The target was a bacterial mobilisation domain-containing protein from Lachnospiraceae, represented by what may be a single domain: MKEYSKGIYVKFKPEEVEILHNRMKEVGVQNMSAYIRKMALNGYVIIPEWPDLNQVISLHSRISNNLNQYARKANETGKLYEEDITEIKKMHNEQTKFLKKILEAVMYLYEEDSKKKK

The starting design was a minibinder of 66 residues: MSEEEILRKIREVQRRMERALEEEERLPEAGPDALAFLRQAQRDRAELLRLLIELFEERERARAAS

Backbone model:
């Protein structure tokens, strides 16, 4: 019975195909399509869509630097600028989006571990 | 720190950040209170980032030991 309706074409370098075959041997899988589907659908559950933690840390550092600059400008001029506050809120919203994705991935992994221990 | 303790602390920070986000939307667009609030919110994010990194490292140690 055919359950598959769409082909996806991917090219590999010759050395990558050898690596793929060796991995299939290690787990005893002979059907390459089945192996690729399993790894593509299940293989990155731990960190498949985690934003680069270094990128999140870098964004955090840039926000901290901007906040320090805006605080200094406010002290020097006696004035706070609405566009500076708005910019920081915007950067916080973007950072929050990345953090939520990481938290969802973490909570998913925690739930799977709890189920296995039952 | 154990994985369970790290996860508990992550949930505590997450709840605090969710409340802070609601207050952030109500902030006046300018004023010294708004700047101070945003700086505190930044410190909460730093704490969450530390906990996430610690959790990732703990899970990598457990994976390597098995």
């Amino acid at each position: 019975m055919k359950e598959y309706s769409k082909g996806i074409y991917v090219k590999f370098k010759p050395e990558e195909v050898e690596i793929l075959h060796n991995r299939m041997k290690e787990v005893g899988v002979q059907n390459m399509s089945a192996y690729i589907r399993k790894m593509a659908l299940n293989g990155y559950v731990i960190i498949p869509e985690w934003p680069d933690l270094n990128q999140v840390i870098s964004l955090h550092s840039r926000i901290s630097n901007n906040l320090n600059q805006y605080a200094r400008k406010a002290n020097e001029t006696g004035k706070l600028y609405e566009e500076d506050i708005t910019e920081i809120k915007k950067m916080h919203n973007e950072q929050t989006k990345f953090l939520k994705k990481i938290l969802e991935a973490v909570m998913y992994l925690y739930e799977e571990d709890s189920k296995k221990k039952k | 720190m154990s994985e369970e303790e790290i996860l508990r602390k992550i949930r505590e920070v997450q709840r605090r950040m969710e409340r802070a986000l609601e207050e952030e939307e109500r902030l006046p667009e300018a004023g010294p209170d708004a700047l101070a609030f945003l700086r505190q919110a930044q410190r909460d994010r730093a704490e969450l980032l530390r906990l996430l990194i610690e959790l990732f490292e703990e899970r990598e140690r457990a994976r390597a030991a098995s």

The site was largely helical. It combined a hydrophobic stretch, including target Trp50, Val56, Leu99, Leu103 and Val106, with a polar cluster formed by target His60, Ser64, His92 and Gln95, beyond which lay Leu67, Ile85 and Ile88. The binder met this surface mainly through its second helix, with support from the first. All structures and effects described here came from computational prediction of the interface, and none was measured.

The L49K mutation, in the second helix, was predicted to impair binding. Binder Leu49 had rested against target Val56, His60 and Leu99, whereas the lysine variant could not be placed reliably on the target. A charged amine was probably costly to bury in this mostly nonpolar setting, and the starting design remained the current lead.

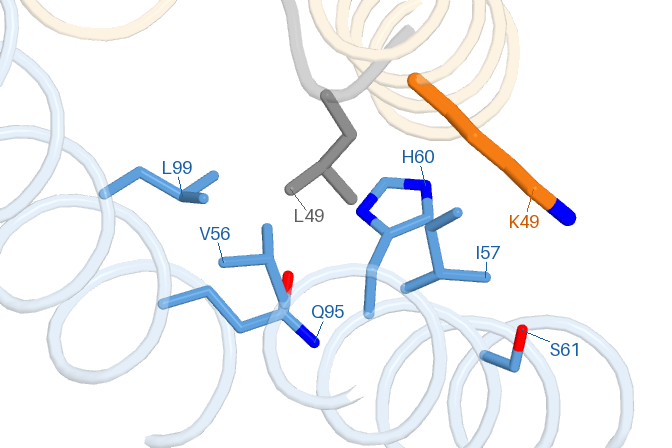
Binder mutation L49K, with the old side chain in gray, the new one in orange and target residues, including Val56, His60 and Leu99, in blue. These views use one predicted model apiece and draw its polar contacts as dashes; some don't hold up in repeat predictions, and the text doesn't count them.

With E24N and Q42F together, predicted binding was weaker. Binder Glu24, in the first helix, had touched target Lys89, while Gln42, in the second, had hydrogen-bonded to target His60, Ser64 and His92. The variant had no dependable binding mode. Phenylalanine cannot supply those hydrogen bonds, although its effect could not be separated from that of E24N.

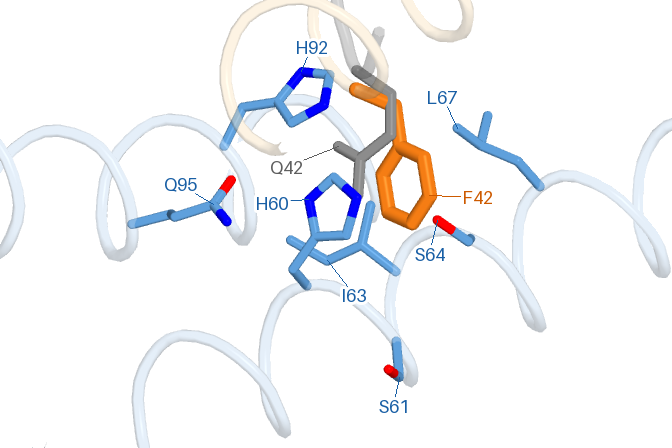
Q42F, superimposed on the earlier design's pose, near target His60, Ser64 and His92.

The pair E29H and L48V was disfavored by the calculation. Binder Glu29, in the loop between the helices, had only grazed target Ile85, but Leu48 had packed against target Leu99 and Leu103. Valine is shorter and less suited to a helix, so it may have loosened this packing. The modelled complex was too uncertain to confirm this, and the loop mutation may also have contributed.

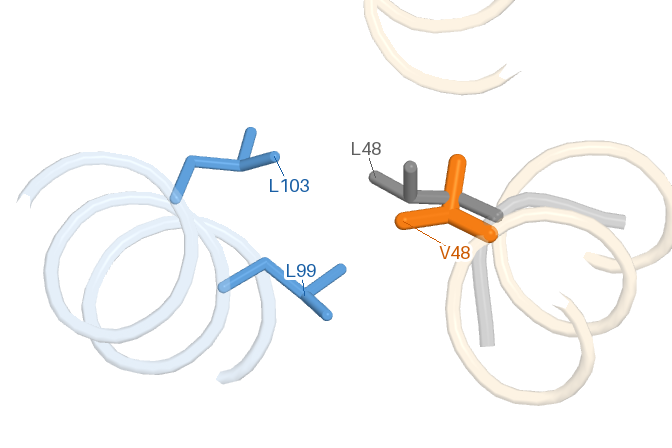
L48V, overlaid on the earlier design's pose, beside target Leu99 and Leu103.

F56W, late in the second helix, was predicted to be deleterious. Binder Phe56 had lain against target Ile47 and Trp50, and no trustworthy arrangement emerged for its replacement. The larger indole ring may have been difficult to accommodate there.

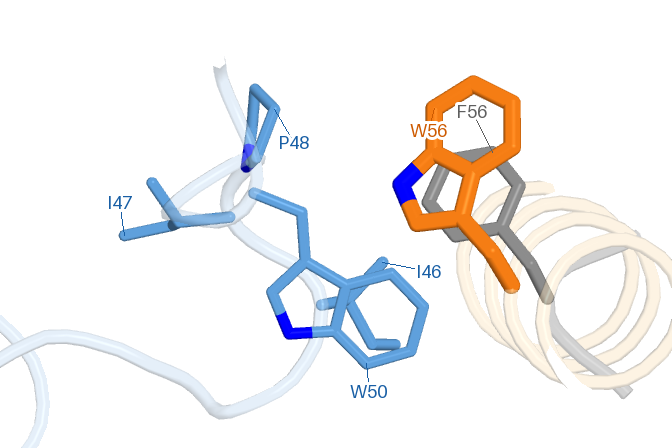
F56W beside target Ile46, Ile47, Pro48 and Trp50.

When R39L was combined with Q42S, predicted affinity fell. Binder Arg39 had formed a hydrogen bond to target Asn68, which a leucine side chain cannot make, and serine was probably too short to span the polar cluster as Gln42 had. The variant's position on the target was uncertain, so both explanations remained inferences.

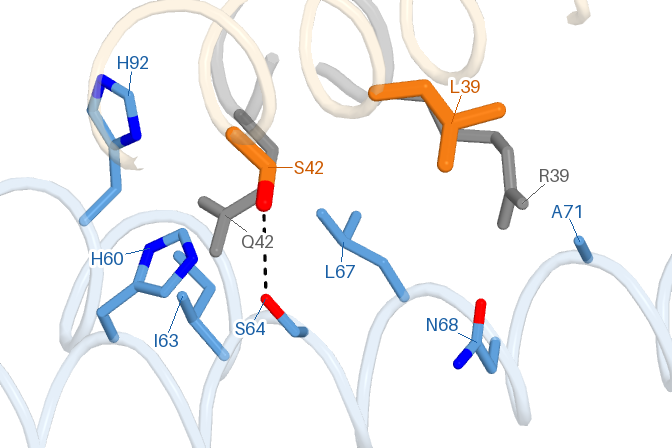
R39L and Q42S with target His60, Ser64, Asn68 and His92.

Q42I alone was predicted to weaken binding. No well-defined complex was obtained, but this variant isolated binder position 42. A branched hydrocarbon could replace none of glutamine's hydrogen bonds to target His60, Ser64 and His92, which suggested that nonpolar bulk was insufficient here.

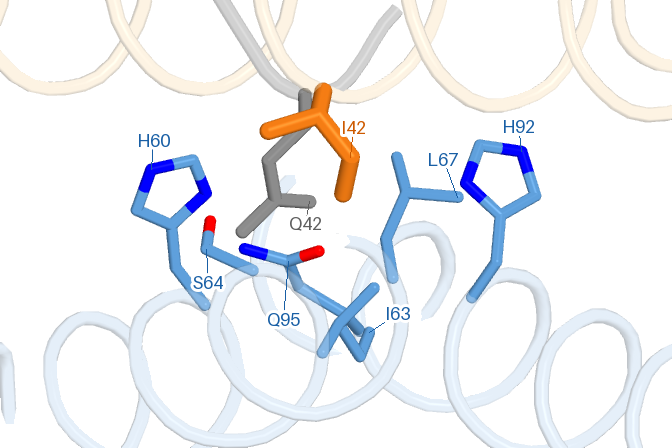
Q42I among target His60, Ile63, Ser64 and His92.

L38Y and R45T, both in the second helix, were together predicted to improve binding greatly. Like the leucine before it, binder Tyr38 packed against target Leu67, Ile88 and His92, but it exchanged Ile85 for Lys89. Binder Thr45 preserved arginine's hydrogen bond to target Gln95, gave up contact with His92 and Thr96, and met His60. The binder also shifted: its Arg11 reached target Met107, its Ala34 reached target Ile85, and the backbone of its Gln42 bonded to target His60, while its Leu49 left target Leu99. A broad ring at 38 and a compact side chain at 45 may have let the helix settle more closely, though neither mutation could be credited alone. This variant became the current lead.

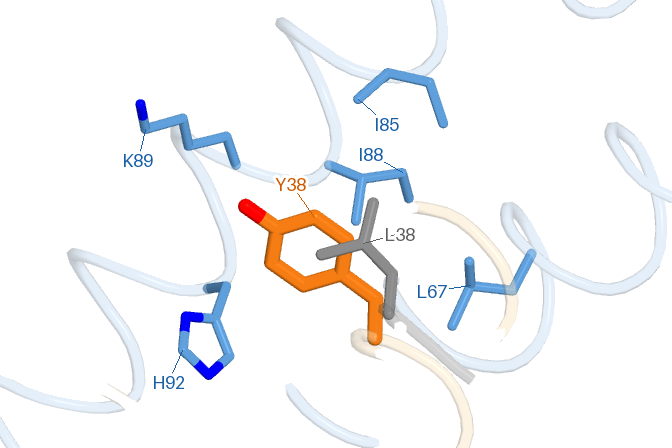
L38Y with target Leu67, Ile85, Ile88, Lys89 and His92.

On that background, R11L with T45E was predicted to be strongly deleterious. Binder Leu11 maintained the contact with target Met107. Binder Glu45 hydrogen-bonded to target His92 and Gln95 and touched Leu99, but lost threonine's packing against His60. Nearby, binder Gln42 lost its bond to target Ser64 and traded its backbone-mediated bonds with His60 for a side-chain bond. A longer, charged residue in the middle of the interface was a plausible cause, although a cost from R11L could not be excluded. Neither mutation was kept.

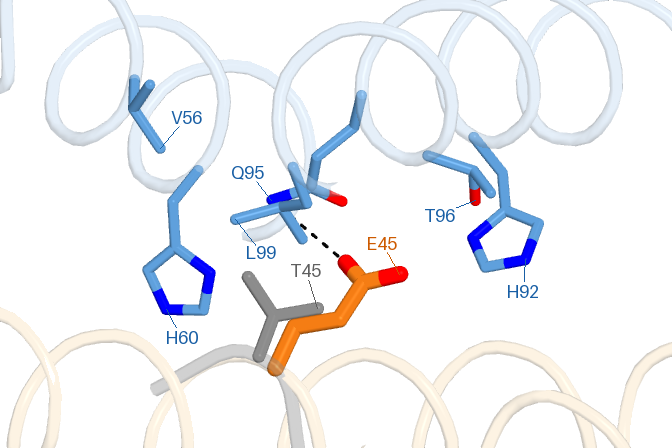
T45E among target His60, His92, Gln95 and Leu99.

For E60K, toward the end of the second helix, predicted binding was weaker than for the current lead. Neither glutamate nor lysine at this binder position engaged the target consistently, so the contacts did not explain the result.

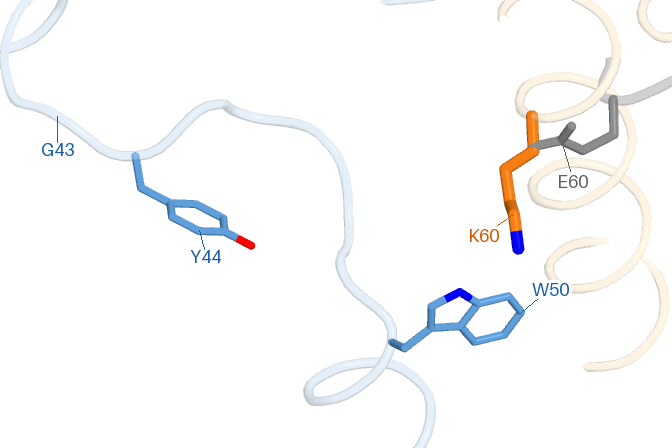
E60K shown with target Gly43, Tyr44 and Trp50.

R11K, in the first helix, was predicted to be neutral. Lysine lay against target Met107 as arginine had, presumably because both offer a long aliphatic stem. The lead retained Arg11.

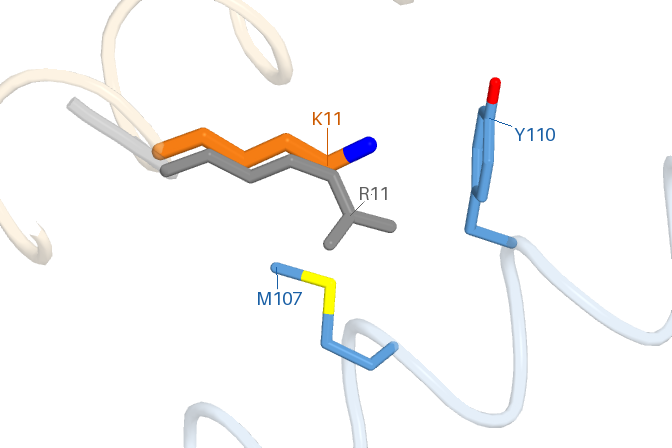
R11K beside target Met107 and Tyr110.

R39G left predicted affinity essentially unchanged and was not adopted. The hydrogen bond to target Asn68 disappeared and glycine only brushed Leu67, suggesting that binder Arg39 was dispensable in this lead. Binder Gln42 also rearranged its bonds to target His60 and lost Ser64, just as in the variant carrying R11L and T45E, so that rearrangement alone was unlikely to explain the earlier large decline.

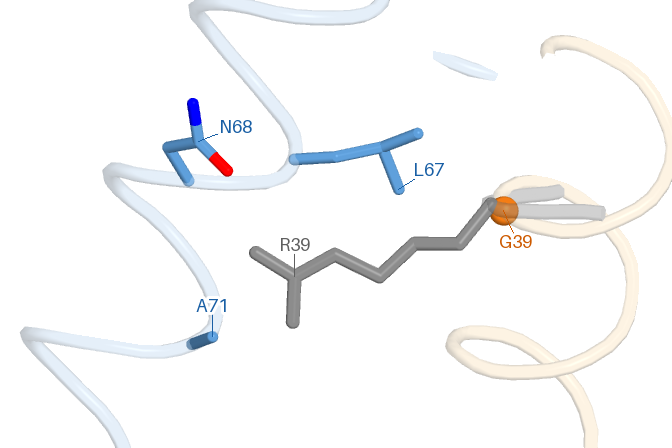
R39G near target Leu67, Asn68 and Ala71.

F56K was favored by the calculation. In the current lead, binder Phe56 had packed only against target Ile47, whereas Lys56 lay against Trp50. Binder Leu55 and Arg59 also gained contact with that tryptophan, and binder Leu52 moved from target Ile102 to Val106. A flexible lysine can lay its methylene groups along an indole ring while keeping its charge exposed, which may explain why it fared differently from the rigid tryptophan tried on the starting design. The mutation was carried forward.

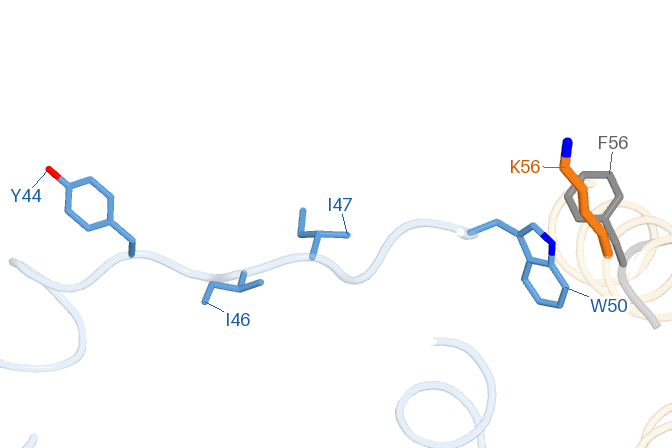
F56K with target Tyr44, Ile46, Ile47 and Trp50.

Adding E29D and Q42K to this lead was predicted to impair binding. Binder Asp29 touched target Glu82 and, like the glutamate it replaced, held a negative charge close to it. Binder Lys42 packed against target Ser64 and Leu67 but made none of glutamine's hydrogen bonds to His60, Ser64 and Gln95. The bond from binder Arg39 to target Asn68 was also lost. Although E29D confounded the result, it agreed with the other substitutions at position 42, and the lead was unchanged.

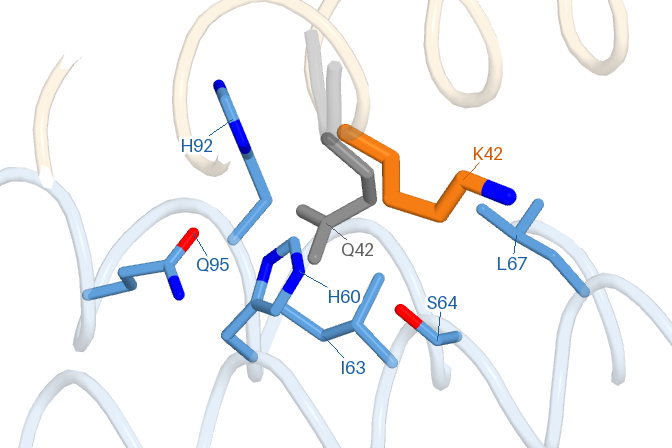
Q42K among target His60, Ser64, Leu67 and Gln95.

L55F made no appreciable difference to predicted binding. Phenylalanine kept leucine's contacts with target Trp50 and Tyr110 and added Val106. However, binder Arg59 lost target Trp50, and binder Glu3 approached the like charge of target Asp113, which may have offset the extra packing. Leu55 was retained.

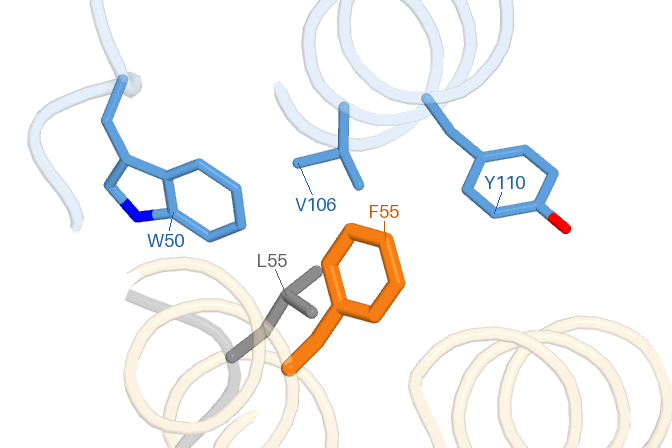
L55F beside target Trp50, Val106 and Tyr110.

The combination of A46R and L55F was predicted to be neutral and was not carried forward. Binder Arg46 packed against target His60, which alanine had scarcely reached, and binder Phe55 again added target Val106, with binder Glu3 again near target Asp113. Additional contact at these positions thus brought no evident advantage.

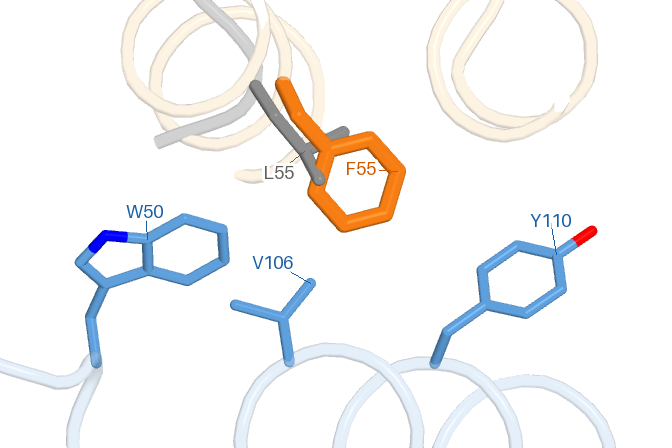
L55F, in the variant also carrying A46R, with target Trp50, Val106 and Tyr110.

With E4R, early in the first helix, predicted affinity stayed about level. Neither residue made a persistent contact with the target. Elsewhere, binder Leu49 gained target Leu53, while binder Gln42 and Thr45 lost some contact with target His60, without a clear net effect. The lead kept Glu4.

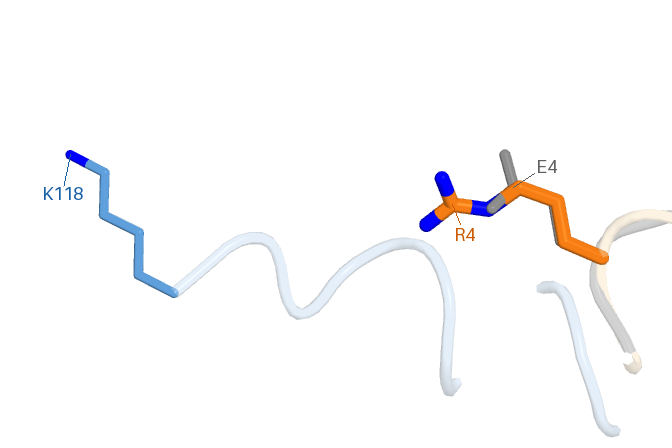
E4R shown with target Lys118.

The best design therefore carried L38Y, R45T and F56K. Its interface was modelled with confidence, and its predicted binding was far stronger than that of the starting design. Its sequence was: MSEEEILRKIREVQRRMERALEEEERLPEAGPDALAFYRQAQRDTAELLRLLIELKEERERARAAS

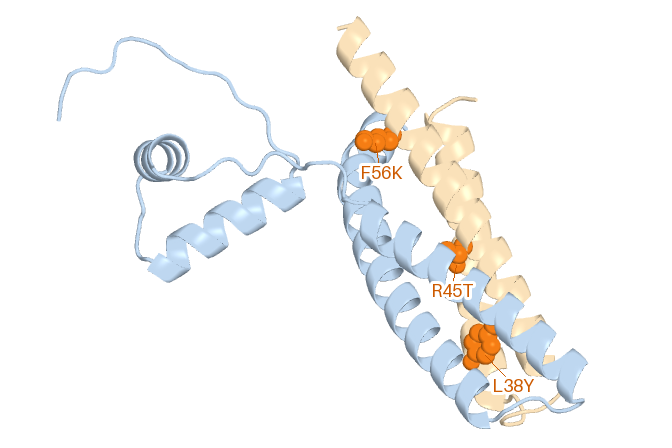
The whole final complex, with the target in pale blue, the binder in pale orange and side chains that differ from the start as orange spheres.

Overall, the predictions favored a binder helix that matched the target's alternating polar and nonpolar surfaces. At the center they favored Gln42, hydrogen-bonded to target His60, Ser64 and Gln95, and flanked by an aromatic Tyr38 and a small polar Thr45, whose benefit was seen only as a pair. Binder leucines 48, 49, 52 and 55 covered the hydrophobic stretch, with phenylalanine tolerated at 55, and a flexible lysine at 56 was preferred beside target Trp50. Binder position 39 tolerated the loss of its side chain, and position 11 accepted lysine. The calculation disfavored lysine at 49 or 60, tryptophan at 56, and every variant that replaced Gln42. Glutamate at 45 and valine at 48 also appeared best avoided, although each was examined only alongside another mutation.